The binder covers a patch of β-strands and adjoining loops on a beta-hydroxyacyl-ACP dehydratase from Planctomycetota. The patch offers an exposed strand edge and a small hydrophobic area ringed by charged side chains. Every binding effect described here comes from computation on predicted structures, and none has been measured.

Target sequence: MNTDEIKSCIPHRNPFLWLDEVTEISDTHIIARKVLSADLPVFQGHYPNFPVFPGVLQCEACFQAGAVLISRLVPTDTNAVPVVTRLNNVQFRKMIRPGETIELHVELTARLANAFFLKGKVMVRDTVTNATKVTARLEFVCTAAAMEA

Starting binder, a 94-residue minibinder: GKNRELVTYTIELFKPKTGTTKTETLTIDVDLDDLEESAIDIVLAVKEALKWDGDEDEPSPQVEAEFISPNELKVVVTFPDGSTQEFTFPLPKQ

Modelled complex:
């Protein structure tokens, strides 16, 4: 799933689209990727002398991956927008530097009507050693809210 | 004016990794004006109780929940091996 296909699933657009590609998707999980170009404006302010990708944007990338997954599980004719209502058990474990590629691993773990319960993991892969590091873990709840006429 | 009630549930949760059943106590601050939000809290508490060993990389048990009456939440846990457990959580009436 390329960027154009992602845009057909979720309303997010640049400069607030944190997914480049979906590499795996099922009814219960999604793996997506984002290249964090050193030219991203966020690195100018966070922090000017020590650029690091903000933890809150790792969460946002997982929310967007979750929204893509949920878009396959709800009727397309509802104009439903997934809204995050809970964020729990967040851990930021390793720093992410400019130029790294993040992988967003999101799993659907529970459902109650239109409430979707998800587990997220953010990873970076070292291109030399092929080792991975987990940079964040989180749990969140999305509600697919229908827009009223 | 608060319309909330602390409810304690005791469940016998099977842990397939060890082959044992453990008593879990779930305490929920129920919002009597929003039982659907309290049901989300119950599901979150069940998911937290399902964690074991700190091995966060294994597939999670799947949890399905539904109200079977206005004050009764059914929760079904499906483990990776396909086995299931079912719980019923009564919620206080307004």
């Amino acid at each position: 799933m390329n960027t154009d296909e992602i845009k057909s699933c979720i309303p997010h657009r640049n400069p607030f689209l944190w997914l480049d590609e979906v590499t795996e998707i099922s009814d219960t999980h999604i793996i997506a990727r984002k290249v964090l170009s050193a030219d991203l404006p966020v690195f100018q302010g966070h922090y000017p002398n020590f650029p690091v990708f903000p933890g809150v944007l790792q969460c946002e990338a997982c929310f967007q991956a979750g929204a893509v997954l949920i878009s396959r599980l709800v009727p397309t004719d509802t104009n439903a927008v997934p809204v995050v209502t809970r964020l729990n058990n967040v851990q930021f474990r390793k720093m992410i530097r400019p130029g790294e590629t993040i992988e967003l691993h999101v799993e659907l773990t529970a459902r109650l009507a239109n409430a979707f319960f998800l587990k997220g993991k953010v990873m970076v892969r070292d291109t030399v050693t092929n080792a991975t590091k987990v940079t964040a873990r989180l749990e969140f709840v999305c509600t697919a809210a229908a827009m009223e006429a | 004016g608060k319309n909330r009630e602390l409810v304690t549930y005791t469940i016998e949760l099977f842990k397939p990794k060890t082959g044992t059943t453990k008593t879990e106590t779930l305490t929920i601050d129920v919002d009597l004006d929003d039982l659907e939000e309290s049901a989300i809290d119950i599901v979150l508490a069940v998911k937290e109780a399902l964690k074991w060993d700190g091995d966060e990389d294994e597939p999670s048990p799947q949890v399905e929940a539904e109200f079977i009456s206005p004050n009764e939440l059914k929760v079904v846990v499906t483990f990776p091996d396909g086995s299931t457990q079912e719980f019923t959580f009564p919620l206080p009436k307004q």

The binder's first helix lies across the target's Phe117, its third strand pairs with the target's backbone at Thr109 and Arg111, and the loop between them meets the charged rim. Each variant swaps binder residues in the template, the best design so far, and is compared with it.

## Variant 1: Lys15 to Ser

Lys15, in the binder's first strand, has no stable contact with the target. Swapping it for Ser is predicted to strengthen binding, and this variant becomes the template. Ser15 makes no lasting contact either, but the binder's Glu56 gains a salt bridge to the target's Arg93. Any benefit is presumably indirect, and the contacts do not show how it arises.

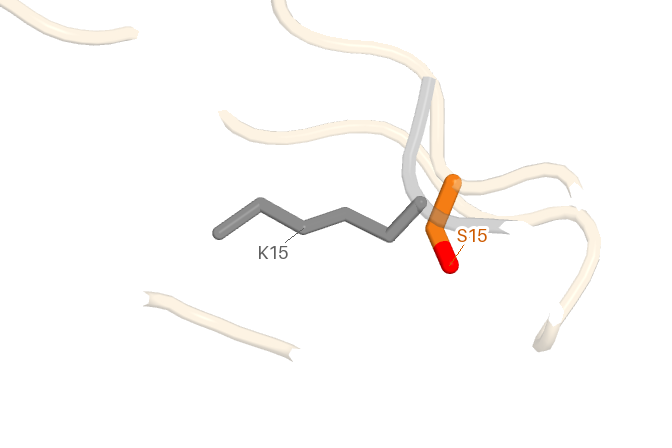
Lys15 to Ser, with the old side chain gray and the new one orange; target residues, blue in these close-ups, are too distant to appear. The close-ups each come from a single predicted structure, whose polar contacts are dashed; the description keeps to bonds found in a majority of the models.

## Variant 2: Glu56 to Gln, Ala65 to Ser

Glu56, in the loop, forms salt bridges with the target's Arg93 and Arg137 and a backbone hydrogen bond to Lys119. Ala65, in the third strand, pairs with the target's Arg111 and rests on Leu112. The predicted effect is negative, so the template stays. Gln56 touches only Arg137, through packing and a hydrogen bond, while Ser65 adds a hydrogen bond to the Arg111 backbone. Losing a charge between arginines is the likelier cost, though the swaps are not separated.

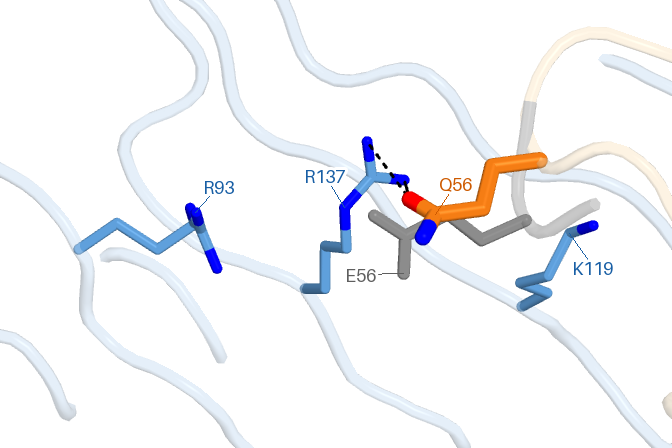
Glu56 to Gln, with the target's Arg93, Lys119 and Arg137.

## Variant 3: Glu37 to Tyr, Lys51 to Ser

Both helix residues form salt bridges, Glu37 with the target's Arg86 and Lys51 with its Glu139. The modelled interface deteriorates sharply, and neither swap is kept. Tyr37 packs against Arg86 and hydrogen-bonds to it, but Ser51 loses touch with the target, as does the binder's Glu48. Giving up charge pairing at both ends of the helix probably accounts for the drop.

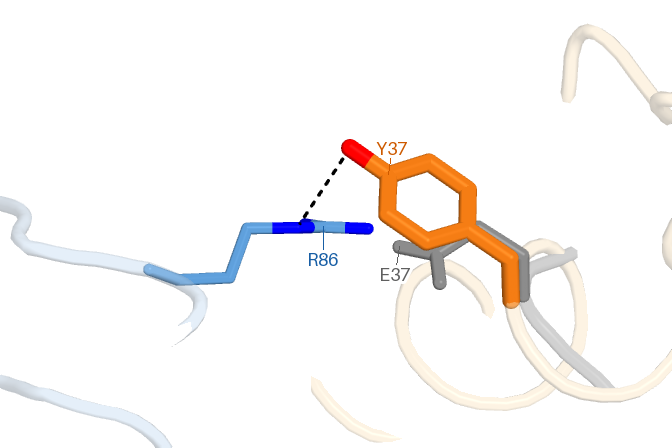
Glu37 to Tyr, beside the target's Arg86.

## Variant 4: Phe87 to Tyr

Phe87 sits in the binder's fifth strand, without lasting target contact. Tyr leaves predicted binding essentially unchanged and is not adopted. The added hydroxyl finds no partner on the target.

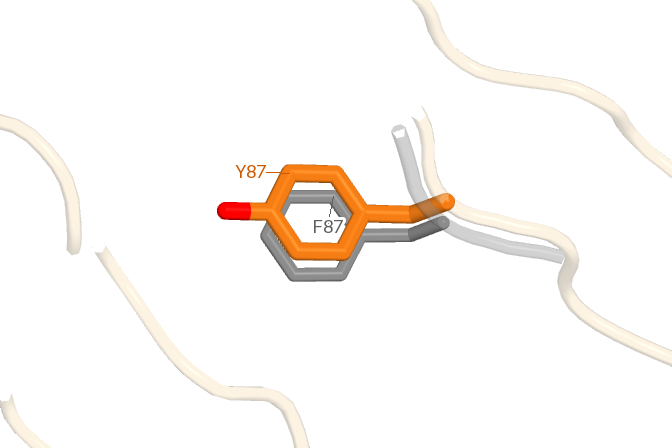
Phe87 to Tyr, with no target residue near enough to draw.

## Variant 5: Ser60 to Asp

Ser60, in the loop, hydrogen-bonds to the target's Glu107 through both backbone and side chain, and lies against Thr109. The predicted effect of Asp is neutral, and Ser stays. Asp60 forms a salt bridge with the target's Lys119, but gives up the hydrogen bonds and puts a negative charge near Glu107. Gain and cost plausibly cancel.

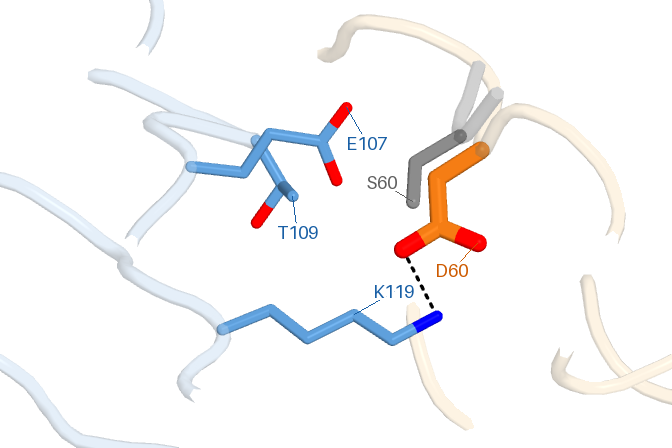
Ser60 to Asp, among the target's Glu107, Thr109 and Lys119.

## Variant 6: Ser60 to Met, Ala65 to Ser

Ser60 bonds to the target's Glu107, while Ala65 pairs with Arg111 and touches Leu112. Together these swaps are predicted to weaken binding greatly, and the template stands. Met60 retains only the packing on Thr109, from which the binder's Gln62 slips away. Ser65 again bonds to the Arg111 backbone, but leaves Leu112. Unlike Asp, Met offers nothing polar to replace the lost bonds, a plausible cost, although Ser65 may contribute.

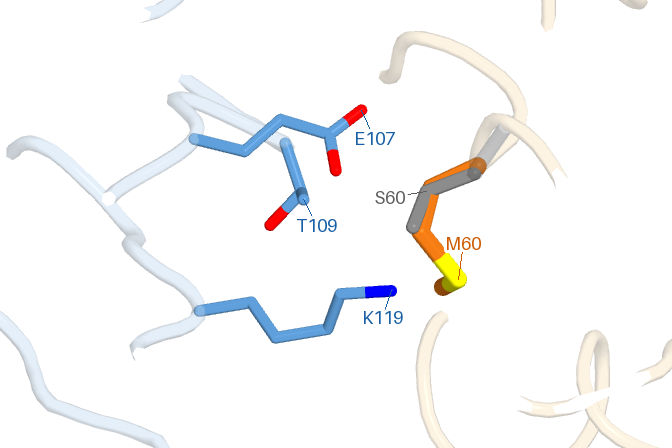
Ser60 to Met, with the target's Glu107, Thr109 and Lys119.

## Variant 7: Glu48 to Lys, Ser60 to Leu

Glu48, on the helix, hydrogen-bonds to the target's Asn89 while sitting near the like-charged Glu139, and Ser60 holds Glu107. The predicted effect is strongly negative, so both swaps are dropped. Lys48 forms no stable contact, even with Glu139, and Leu60 merely grazes the target's Thr109 and Lys119. This fits a preference for a small polar residue at 60, but the lost Asn89 bond could matter as much.

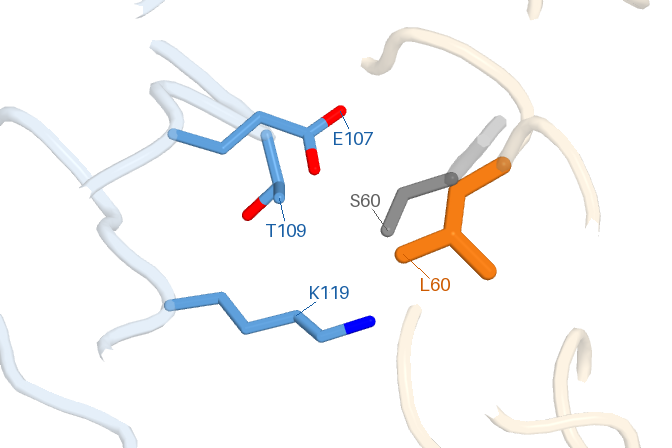
Ser60 to Leu, near the target's Glu107, Thr109 and Lys119.

## Variant 8: Leu44 to Phe, Lys51 to Glu

Leu44 packs from the helix against the target's Arg86, Phe117 and Val141, and Lys51 pairs with Glu139. The modelled interface deteriorates badly, and the template is retained. Phe44 keeps the same neighbours, but Glu51 has no partner and the binder's Glu48 loses the target's Asn89. Reversing the charge facing Glu139 is a likely cause, though the bulkier ring may also disturb the helix.

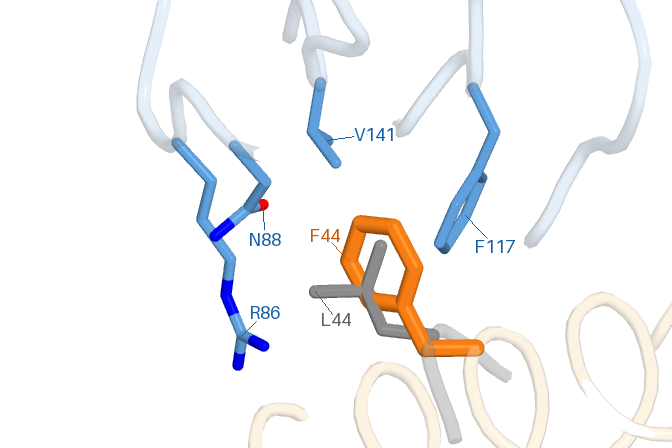
Leu44 to Phe, with the target's Arg86, Asn88, Phe117 and Val141.

## Variant 9: Glu36 to Met, Val43 to Phe

On the helix, Glu36 only brushes the target's Leu112, while Val43 sits against Phe117. This pair is predicted to weaken binding severely and is discarded. The binder can no longer be placed with confidence, so no new contacts can be read. A large ring may not fit where Val meets the target, but Met36 cannot be excluded.

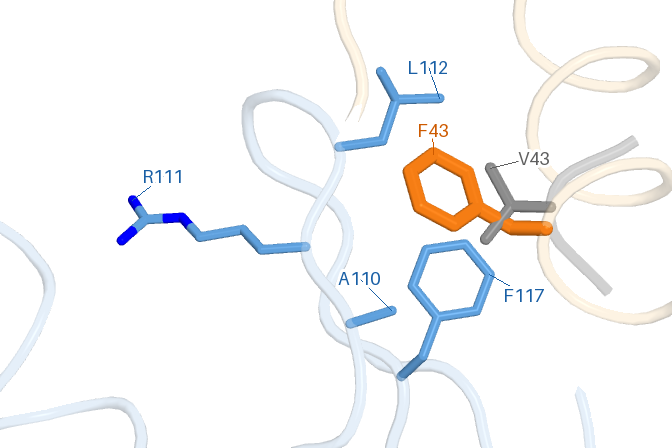
Val43 to Phe, with the target's Ala110, Arg111, Leu112 and Phe117.

## Variant 10: Ile40 to Ala, Glu48 to Lys

Ile40, on the helix, covers the target's Ala115 and Phe117, and Glu48 bonds to Asn89. The predicted effect is large and negative, leaving the template as it is. Ala40 reaches only Phe117, and Lys48 again finds no partner. The binder's Leu44 and Lys47 also lose packing, which suggests a less well seated helix, though either swap could be responsible.

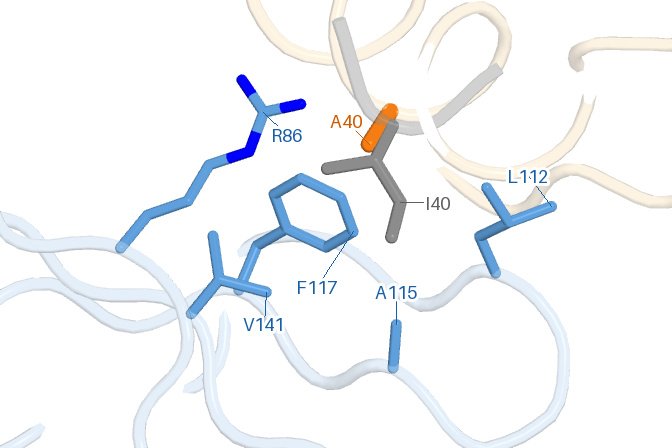
Ile40 to Ala, with the target's Arg86, Leu112, Ala115, Phe117 and Val141.

## Variant 11: Glu36 to Phe

Glu36 makes only glancing contact with the target's Leu112. With Phe here, the modelled interface holds level, and the swap is not kept. The ring lies against the target's Leu112, Ala113 and Ala115, but extra packing at this edge apparently buys little.

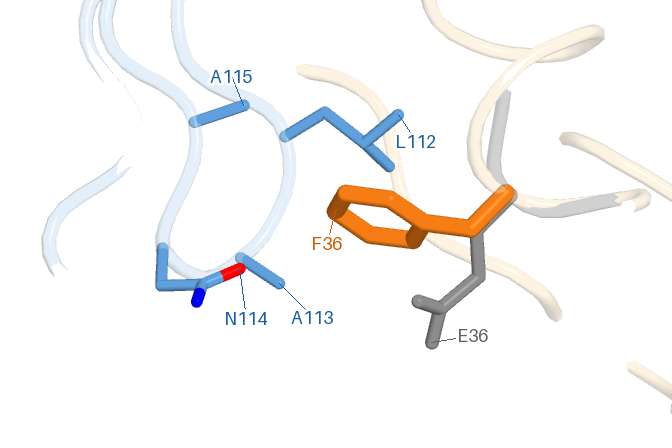
Glu36 to Phe, beside the target's Leu112, Ala113, Asn114 and Ala115.

## Variant 12: Leu32 to Lys

Leu32 lies in a binder loop with no regular target contact. Lys is predicted neither to strengthen nor to weaken binding, so Leu remains. The new charge also stays clear of the target, which probably explains the indifference.

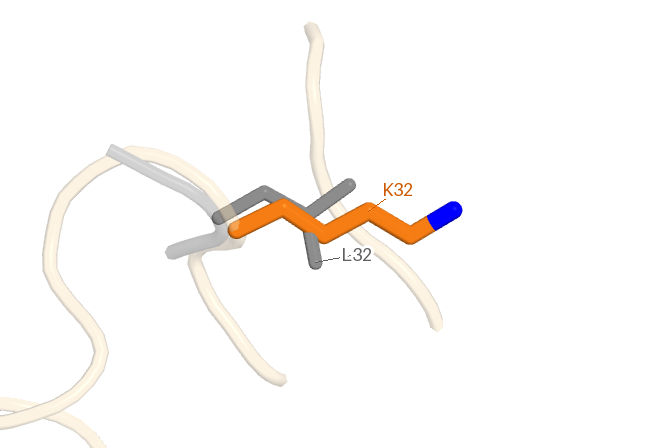
Leu32 to Lys, with no target residue within drawing range.

## Variant 13: Glu66 to Lys

Glu66, in the third strand, just skims the target's Leu112. Reversing its charge has no appreciable predicted effect, and the template is unchanged. Lys66 skims the same residue, and neither side chain has a charged partner on the target.

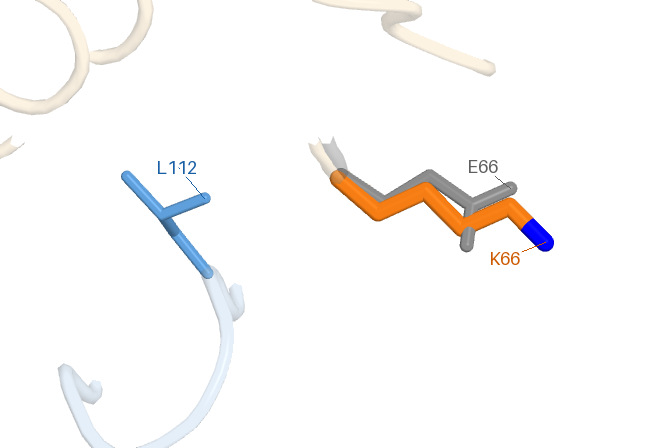
Glu66 to Lys, near the target's Leu112.

## Variant 14: Val63 to Ile

Val63 makes backbone hydrogen bonds with the target's Thr109 and Arg111 and packs against Ala110. The modelled interface is about the same with Ile, which is not carried forward. Ile63 preserves these contacts, although the binder's Lys47 loses its touch on Ala110. Either β-branched residue seems to suit the strand pairing.

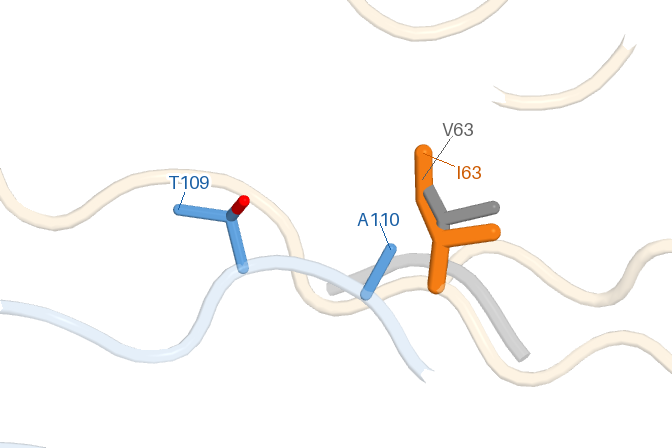
Val63 to Ile, with the target's Thr109 and Ala110.

## Variant 15: Ile40 to Val, Gln62 to Met

Ile40 covers the target's Ala115 and Phe117. Gln62, in the third strand, hydrogen-bonds to the backbone of the target's Leu108 and touches Thr109. The modelled interface improves, and both swaps enter the template. Met62 trades the hydrogen bond for packing on Leu108 and keeps Thr109. Val40 holds Phe117 but leaves Ala115, and the binder's Leu44 loses the target's Val141. Hydrophobic contact along the strand edge may be the gain, but this variant alone cannot apportion it.

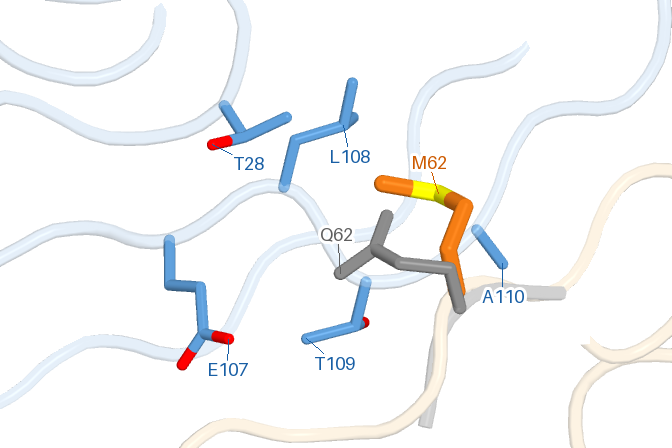
Gln62 to Met, with the target's Thr28, Glu107, Leu108, Thr109 and Ala110.

## Variant 16: Glu36 to Phe, Val40 to Ile

Glu36 brushes the target's Leu112, and Val40 rests on Phe117. The predicted effect is negligible, so the template stays. Phe36 packs as in variant 11, Ile40 regains the target's Ala115, and the binder's Leu44 recovers Val141. Since Phe36 alone was neutral, Ile and Val look interchangeable at 40, which points to Met62 as the likely source of the preceding gain.

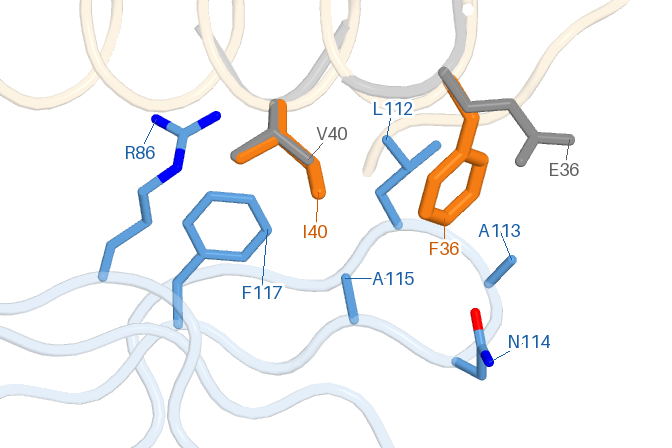
Glu36 to Phe and Val40 to Ile, with the target's Arg86, Leu112, Ala113, Asn114, Ala115 and Phe117.

## Variant 17: Ala39 to Ile, Glu58 to Tyr

Ala39, on the helix, lightly touches the target's Leu112, and Glu58, in the loop, grazes Lys119. The swaps are predicted to weaken binding substantially and are not kept. Ile39 packs against Leu112 and Tyr58 still only grazes Lys119, while the binder's Ser60 loses its backbone bond to the target's Glu107. Added bulk may shift the helix or loop, but the contacts hardly explain so large a drop.

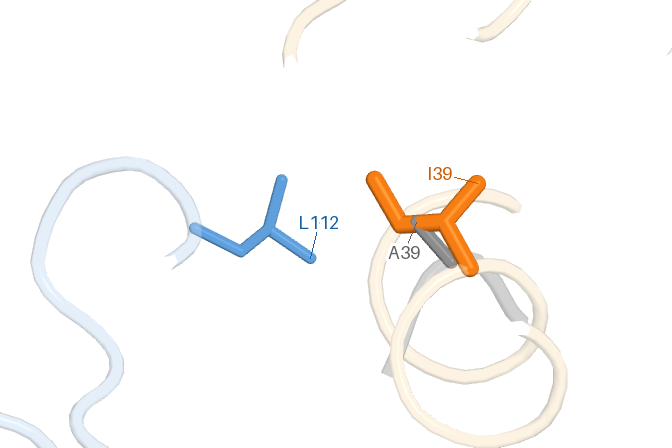
Ala39 to Ile, against the target's Leu112.

## What this target wants

The best design is variant 15, which carries Lys15 to Ser, Ile40 to Val and Gln62 to Met. Its interface is confidently modelled, and it is predicted to bind more strongly than the starting design.

Final binder: GKNRELVTYTIELFSPKTGTTKTETLTIDVDLDDLEESAVDIVLAVKEALKWDGDEDEPSPMVEAEFISPNELKVVVTFPDGSTQEFTFPLPKQ

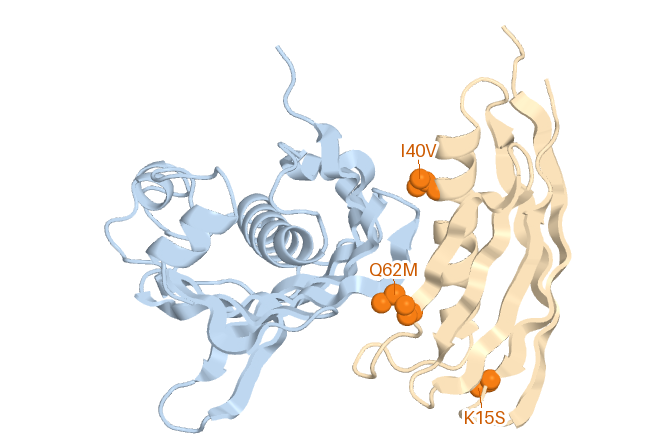
The final complex, with the target pale blue, the binder pale orange and the side chains that differ from the start as orange spheres.

The predictions favor medium-sized aliphatic side chains over the target's Phe117: Val or Ile at binder position 40, Val at 43 and Leu at 44, with Lys47 packing alongside. At the strand edge they favor backbone pairing through Val or Ile at 63 and Ala at 65, and probably Met at 62 against the target's Leu108.

Around that core, the favored designs match the rim's charges. The binder's Glu37 and Asp41 face the target's Arg86, Lys51 faces Glu139, and Glu56 and Asp57 meet Arg93, Lys121 and Arg137. The binder's Glu48 bonds to the target's Asn89, and position 60 suits a small polar residue, Ser or Asp.

The predictions argue against removing those charges, placing hydrophobic side chains at 60, enlarging 39, 43, 44 or 58, trimming 40 to Ala, or putting Ser at 65. All these warnings come from paired swaps, so individual blame remains uncertain. Added packing at 36 and the swaps at 32, 66 and 87 bring no predicted gain.